# Mutating a minibinder against a HicA family toxin

The target is a bacterial HicA family toxin from a type II toxin-antitoxin system.

Target sequence: MKREKLLAKARNNPKGLRFADLCKLAEDYGFRFRRQEGSHRIFRRDGVPRRLNFQPGRNGMAKEYQVHQLLELIDEYGEEG

Starting minibinder sequence: MLSREERLMRRIFRAAREVARRQPLDTPAARRVVRRFFEALDRIERNYESYFGGDDGKFGPSEGDLEDIVEQFAFALERRLRKANQ

Here is the predicted structure of the unmutated complex.
């Protein structure tokens, strides 16, 4: 799925995003995987002072609040990652 | 002793109130941002388990995640108010 379509899916239905899609969306917008700490995956993007710390929810789904965390950073720091 | 859910939600509401207190709310747009944000916080609290991925137990945020979560809600409101006040 192209990154613009995935972004729209996350904005329109954050409850319906799978964890793999959340991680892909972060990477598509310039957040690079740094390390895994247990079940947590840590991402950072150059020029963005906040990291992302994602953990899978139930049944392979993303946790809604983590989808919103990513969307806030994309909205603030731009789509050119 | 308060549950992790109660502690997290109290901290989120407190942080959001502090952001709102520090910002100009002189326009309808800024006041609308605050109203909508607190309405969203009320919905999140009522739907805590769904929004955060679980309660205080197996799938909820860990104790180590709480400060980051609180800061991100404060960031979100501050950003929206900054935009509304431009």
């Amino acid at each position: 799925m192209k990154r613009e379509k995935l972004l729209a899916k996350a904005r329109n239905n954050p409850k319906g995003l799978r964890f793999a899609d959340l991680c892909k969306l972060a990477e598509d917008y310039g957040f690079r995987f740094r390390r895994q700490e247990g079940s947590h995956r840590i991402f950072r993007r150059d020029g963005v002072p906040r990291r992302l710390n994602f953990q899978p929810g139930r049944n392979g789904m993303a946790k809604e609040y983590q989808v919103h965390q990513l969307l806030e950073l994309i909205d603030e720091y731009g789509e050119e990652g | 002793m308060l549950s992790r859910e109660e502690r997290l939600m109290r901290r989120i509401f407190r942080a959001a109130r502090e952001v709102a207190r520090r910002q100009p709310l002189d326009t309808p747009a800024a006041r609308r941002v605050v109203r909508r944000f607190f309405e969203a916080l009320d919905r999140i609290e009522r739907n805590y388990e769904s929004y955060f991925g679980g309660d205080d137990g197996k799938f909820g945020p860990s104790e180590g995640d709480l400060e980051d979560i609180v800061e991100q809600f404060a960031f979100a409101l501050e950003r929206r108010l900054r935009k509304a006040n431009q």

Every structure described here, and every gain, loss or neutral result, is a computational estimate rather than a measurement.

## The arginines of helix 3

The first variant combines R80I and R82T in the binder's third helix. In the starting design, our initial reference, R80 forms a salt bridge with target E72, and R82 forms one with target E76. The predicted verdict is a large loss. The variant cannot be placed reliably on the target, so its contacts are unknown. Removing two positive charges opposite acidic residues is the likely cause, although we cannot divide the blame between them.

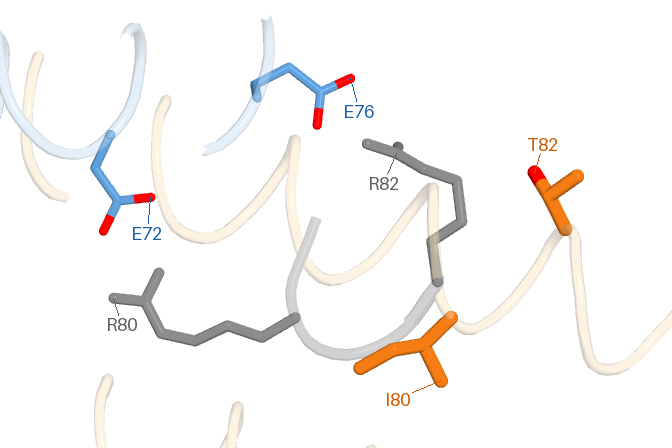
R80I and R82T laid onto the reference pose near target E72 and E76, with old side chains in gray, new ones in orange and target residues in blue. Here and below, any dashes link polar atoms that lie close in one sampled model; only those that persist from model to model count as bonds in the text.

R79I changes a neighboring arginine, which makes a salt bridge with target E72 and rests against target E76. Predicted binding with R79I worsens sharply. Isoleucine still touches E76 but cannot pair with E72, and binder F75 also loses contact with that glutamate. Filling the space with hydrocarbon apparently does not replace the charge.

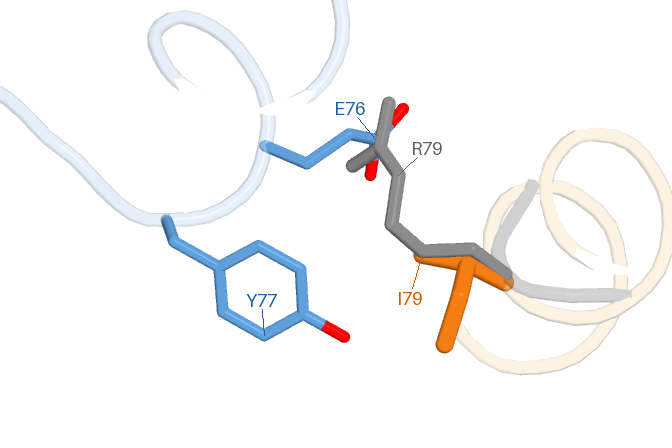
R79I beside target E76 and Y77, with the reference binder laid onto the variant's pose.

## The loop and helix 2

G60A adds a methyl group to a binder loop glycine that only grazes target K63. Under G60A, the computed affinity moves downward. The alanine brushes target Q55, and binder D65 gains a hydrogen bond to target H40, neither of which explains the decline. Glycine allows backbone angles that are costly for alanine, so loop strain is one possibility.

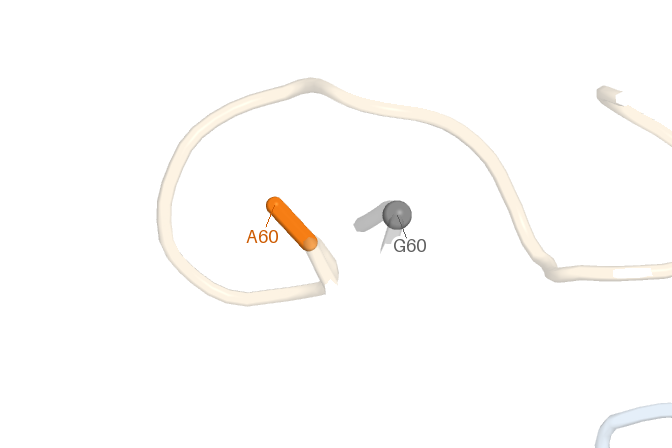
G60A in close-up, with no target residue near enough to be drawn.

V33A and E39A shorten two side chains in binder helix 2, neither in lasting contact with the target. For this variant, the predicted affinity improves, and it becomes the reference, carrying both mutations forward. The alanines make no consistent target contact either. Elsewhere, binder D65 gains the hydrogen bond to target H40, while binder F75 and A76 lose their packing against target E72.

These contacts do not readily explain the gain, especially since the same hydrogen bond appears with G60A. Alanine favors helices and might stabilize the binder or adjust its shape, but neither mutation can be credited alone.

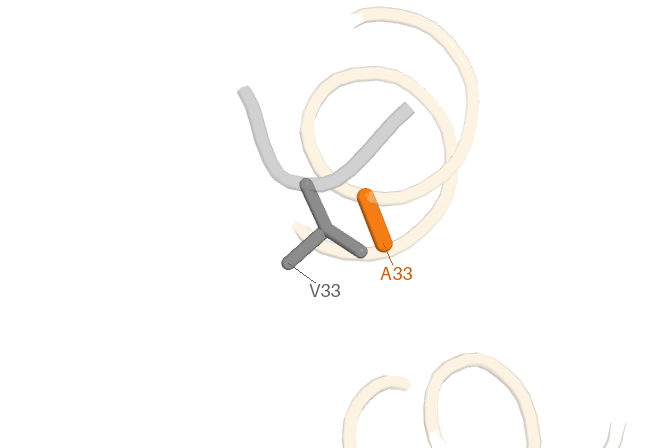
V33A in close-up, too far from the target for any of its residues to appear.

## The surface around target Y65 and L73

Y51S and F52W alter adjacent aromatic residues in binder helix 2. Y51 lies against target E64, Y65 and H68, and its backbone hydrogen bonds to that of Y65. F52 also leans on target Y65. Following these mutations, the binder is expected to bind far less tightly. No dependable model of the complex emerges. Serine removes a broad ring surface while tryptophan demands more room, and either could upset the fit.

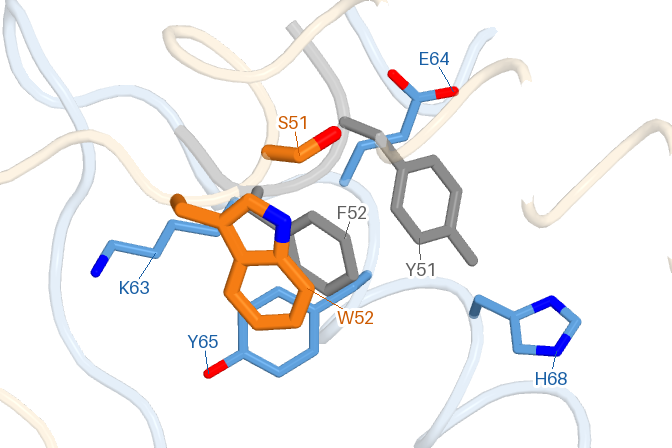
Y51S and F52W with target K63, E64, Y65 and H68.

The next variant pairs I69W with R79H in helix 3. Binder I69 touches target Y65, while R79 pairs with target E72 and contacts target E76. The computed verdict is a heavy loss, and the bound arrangement is again too uncertain to interpret. Tryptophan may crowd Y65, and histidine, shorter than arginine and mostly uncharged at neutral pH, is a poor salt-bridge partner. Since replacing R79 alone can be very costly, this result does not establish whether position 69 tolerates a larger residue.

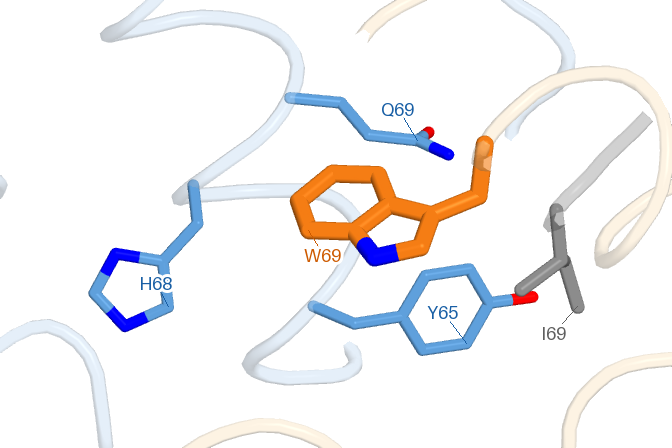
I69W with target Y65, H68 and Q69.

Y51K changes only the binder tyrosine that lies across target E64, Y65 and H68. Modelled binding with Y51K worsens greatly, leaving no trustworthy pose to inspect. Lysine could in principle pair with E64, but a flexible, charged chain seems a poor substitute for a flat ring here. A nearby opposite charge is not enough reason to expect a useful salt bridge.

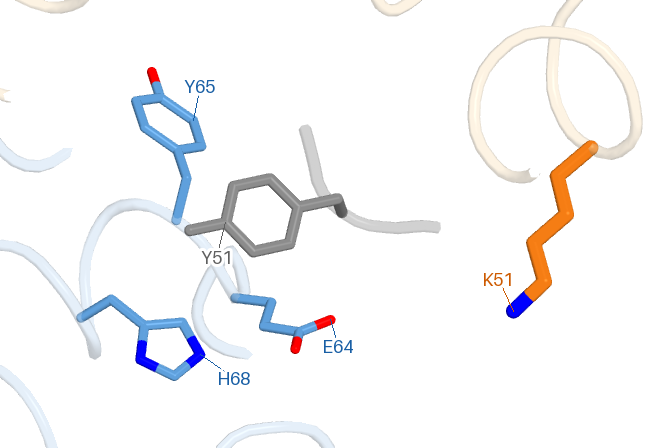
Y51K laid onto the reference pose, beside target E64, Y65 and H68.

F75Q puts a polar amide in place of a binder ring that, in the current reference, contacts target R50, L73 and E76. Under F75Q, the predicted affinity moves downward. Glutamine hydrogen bonds to R50 but gives up the ring's packing. Binder P61 now meets target Y65, and the bond from binder D65 to target H40 disappears. Phenylalanine can cover both leucine and the carbon stems of charged side chains, and a hydrogen bond that competes with water probably does not repay that lost burial.

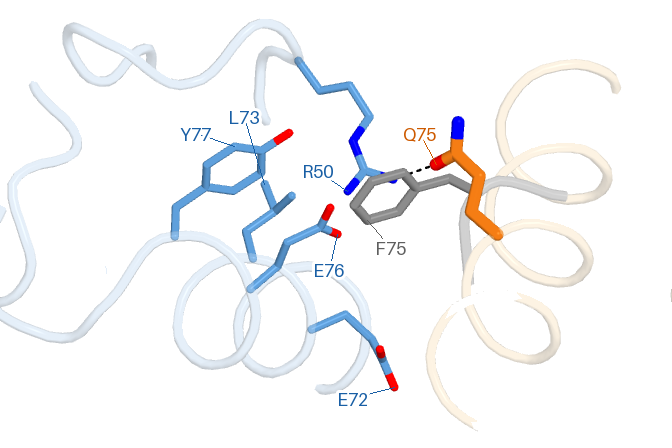
F75Q among target R50, E72, L73, E76 and Y77.

Y51H swaps the binder tyrosine facing target E64, Y65 and H68 for a smaller, more polar ring. For the Y51H variant, the computed affinity declines steeply. Histidine packs against E64 and Y65 and makes backbone hydrogen bonds with both, but it no longer rests on H68. New contacts from binder P61 to target Y65 and from binder F75 to target E72 do not rescue it. Together with the serine and lysine variants, this suggests that the size and reach of tyrosine matter, beyond simply having a ring.

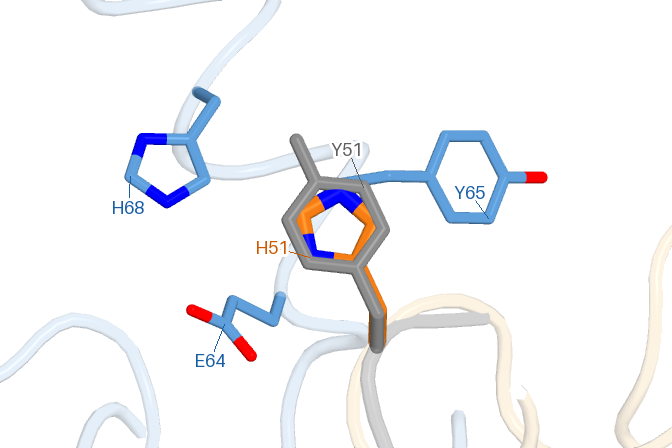
Y51H with target E64, Y65 and H68.

Q72F replaces a glutamine in binder helix 3 that both touches and hydrogen bonds to target Q69. Following Q72F, the binder is predicted to bind more tightly, and this mutation joins V33A and E39A in the reference. Phenylalanine gives up the hydrogen bond but stays against Q69 and also reaches target R50 and L73. Binder F75 and A76 regain their contacts with target E72.

The likely benefit is better coverage of the nonpolar surface offered by target L73 and the stem of R50. This mirrors F75Q: at both binder positions, the predictions prefer phenylalanine to a hydrogen-bonded glutamine.

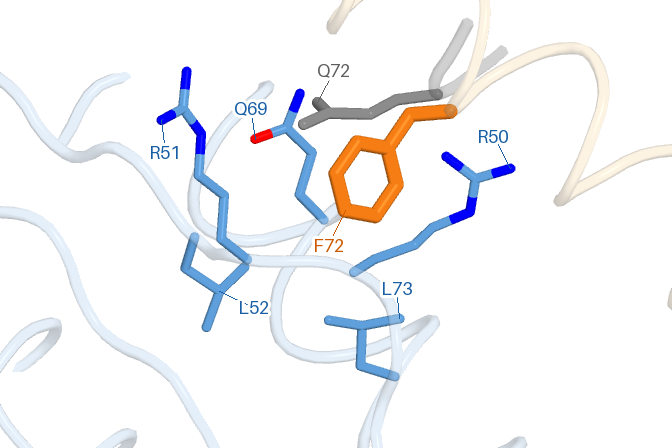
Q72F among target R50, R51, L52, Q69 and L73.

## The target's acidic patch

R79K exchanges one basic side chain for another at the binder position that pairs with target E72 and rests on target E76. The predicted verdict is neutral, so the reference keeps its arginine. Lysine preserves both contacts and adds a salt bridge to target D75, as does binder K83. Either positive side chain appears to serve. The extra bridges bring no clear benefit, perhaps because ion pairs exposed to water often contribute little net energy.

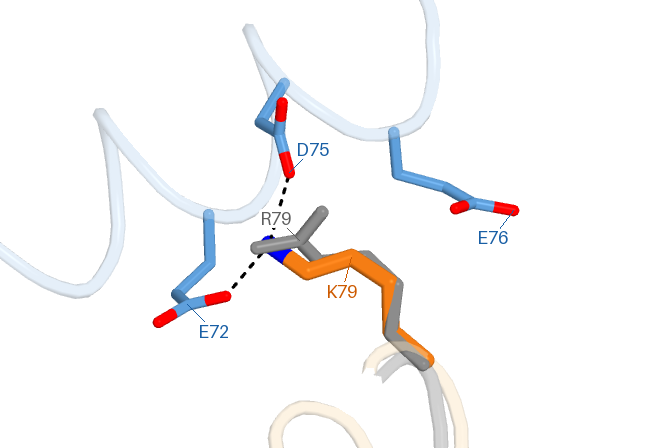
R79K opposite target E72, D75 and E76.

R79Q replaces the same arginine, with its contacts to target E72 and E76, by a polar but uncharged residue. Predicted binding with R79Q worsens. Glutamine stays against E76, but the bridge to E72 is gone. Binder D68 gains a salt bridge with target R50, and binder F75 reaches target Y77, without making up the difference. Of the replacements tried at position 79, only lysine is reliably charged and only lysine holds level, which points to charge as the main requirement.

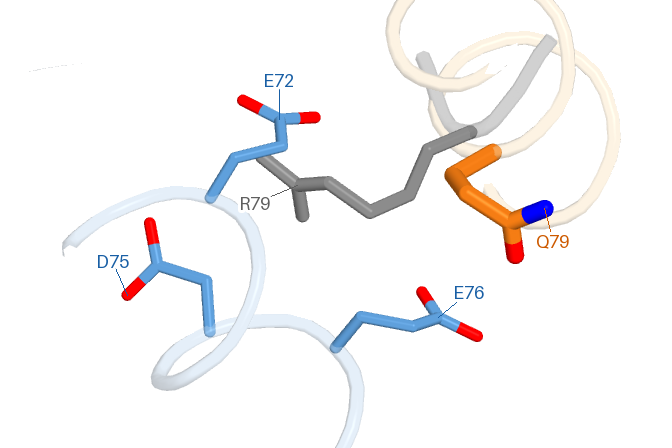
R79Q opposite target E72, D75 and E76.

## Contacts from target Y65 to R50

F52L and E71F come together in the next variant. Binder F52 leans on target Y65, and binder E71 forms a salt bridge with target R50. Under this pair, the modelled affinity moves downward. Leucine still meets Y65, and the new phenylalanine lies against R50, which now pairs with binder D68. Binder D65 gains packing against target H40, but binder F59 loses it against target G57 and R58, as does binder F75 against R50. The cost may come from these wider shifts, and it cannot be assigned to one mutation.

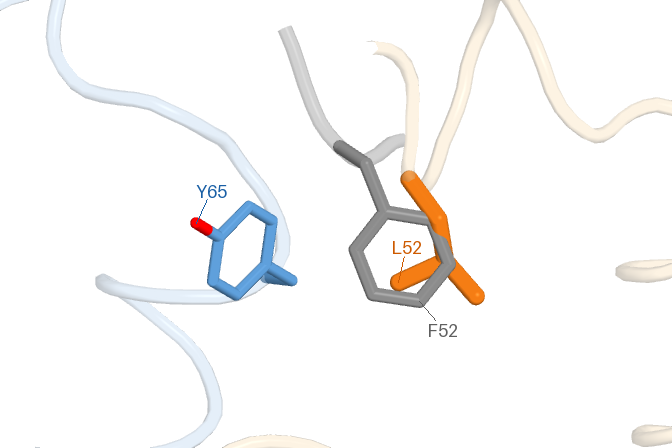
F52L beside target Y65.

F72L and F75P replace two rings on binder helix 3. F72 covers target R50, Q69 and L73, while F75 covers target R50, E72, L73 and E76. For this variant, the predicted affinity declines severely. The leucine contacts target H68, Q69 and E72, and the proline has no stable hold on the target. Also lost are the links from binder D65, E71 and A76 to target H40, R50 and E72, respectively. Uncovering target L73 probably hurts, and proline, which lacks the backbone hydrogen needed for helical bonding, may distort the helix as well.

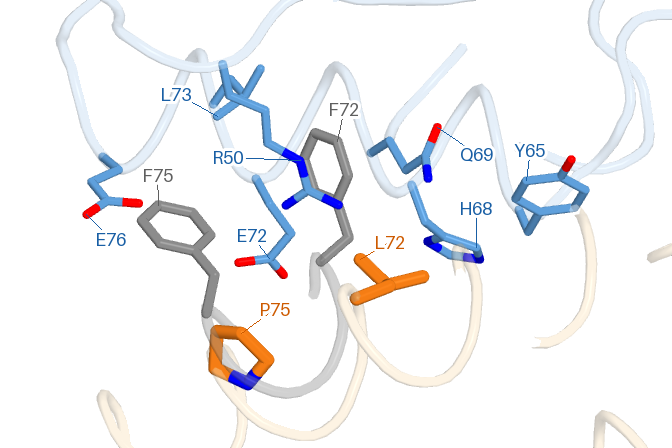
F72L and F75P with target R50, Y65, H68, Q69, E72, L73 and E76.

F72L next appears with A76V. In the reference, binder F72 spans target R50, Q69 and L73, and binder A76 sits against target E72. Following these mutations, the binder is expected to bind much less tightly. Leucine retains only Q69, while valine keeps the contact with E72.

Other contacts rearrange too. Binder G60 gains a backbone hydrogen bond to target K63, and binder P61 and F75 meet target Y65 and Y77, respectively. Meanwhile binder Y51, F59 and F75 lose their respective packing against target E64, G57 and E72. Leucine misses target R50 and L73 in both variants that contain it, suggesting that it cannot match the ring's reach. It is never tested alone, however, and the branched valine may also disturb the fit.

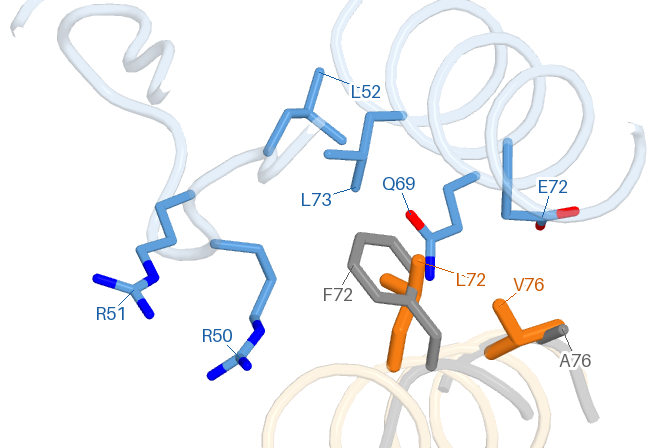
F72L and A76V with target R50, R51, L52, Q69, E72 and L73.

S50A and E71S change a binder serine that only skims target K15 and E64, and the binder glutamate paired with target R50. The computed verdict is neutral, and the reference stays as it is. The alanine lightly touches E64, the new serine hydrogen bonds to R50, and binder F75 loses contact with target E72. The salt bridge at position 71 therefore looks replaceable by a hydrogen bond, although the two mutations could be offsetting each other.

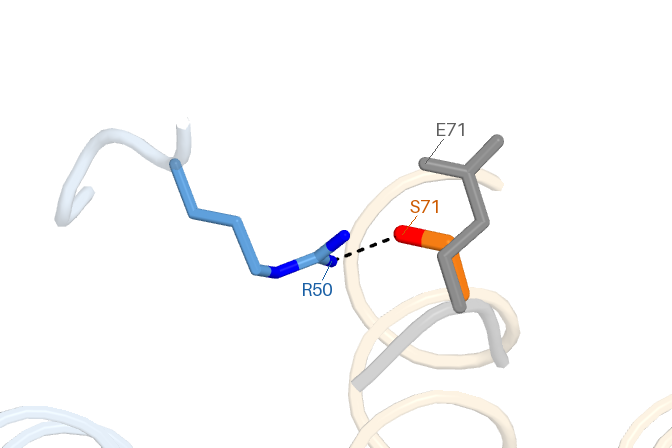
E71S beside target R50.

## The whole interface

The best design carries V33A, E39A and Q72F. It is predicted to bind far better than the starting design, and its interface is modelled with confidence.

Final sequence: MLSREERLMRRIFRAAREVARRQPLDTPAARRAVRRFFAALDRIERNYESYFGGDDGKFGPSEGDLEDIVEFFAFALERRLRKANQ

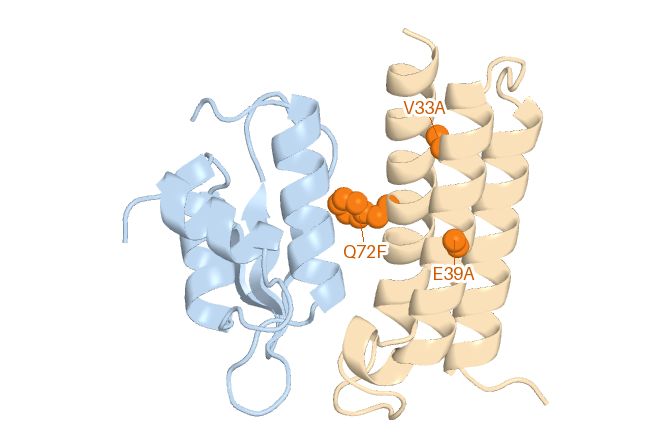
The whole final complex, with the target in pale blue, the binder in pale orange and the side chains changed by V33A, E39A and Q72F as orange spheres.

Against this target, the predictions favor two areas of aromatic packing and a set of positive charges. One area uses phenylalanines at binder positions 72 and 75 to cover target L73 and R50. The other uses tyrosine at binder position 51 across target E64, Y65 and H68, with binder F52 and I69 also against Y65. Binder position 79 favors arginine or lysine opposite target E72, and binder R80 and R82, tested only together, add salt bridges to target E72 and E76.

Around these, the favored design keeps binder F59 against target G57 and R58, binder D65 bonded to target H40, and glycine at binder position 60. Position 71 appears to accept either glutamate or serine as a partner for target R50. The alanines at binder positions 33 and 39 help as a pair, for reasons the contacts leave open.

The predictions argue against replacing binder Y51, removing the positive charges that face the acidic patch, or trading the helix 3 rings for glutamine's hydrogen bonds. Leucine at binder position 72, proline at 75, valine at 76 and tryptophan at 52 or 69 also call for caution, though the evidence against each comes only from paired mutations.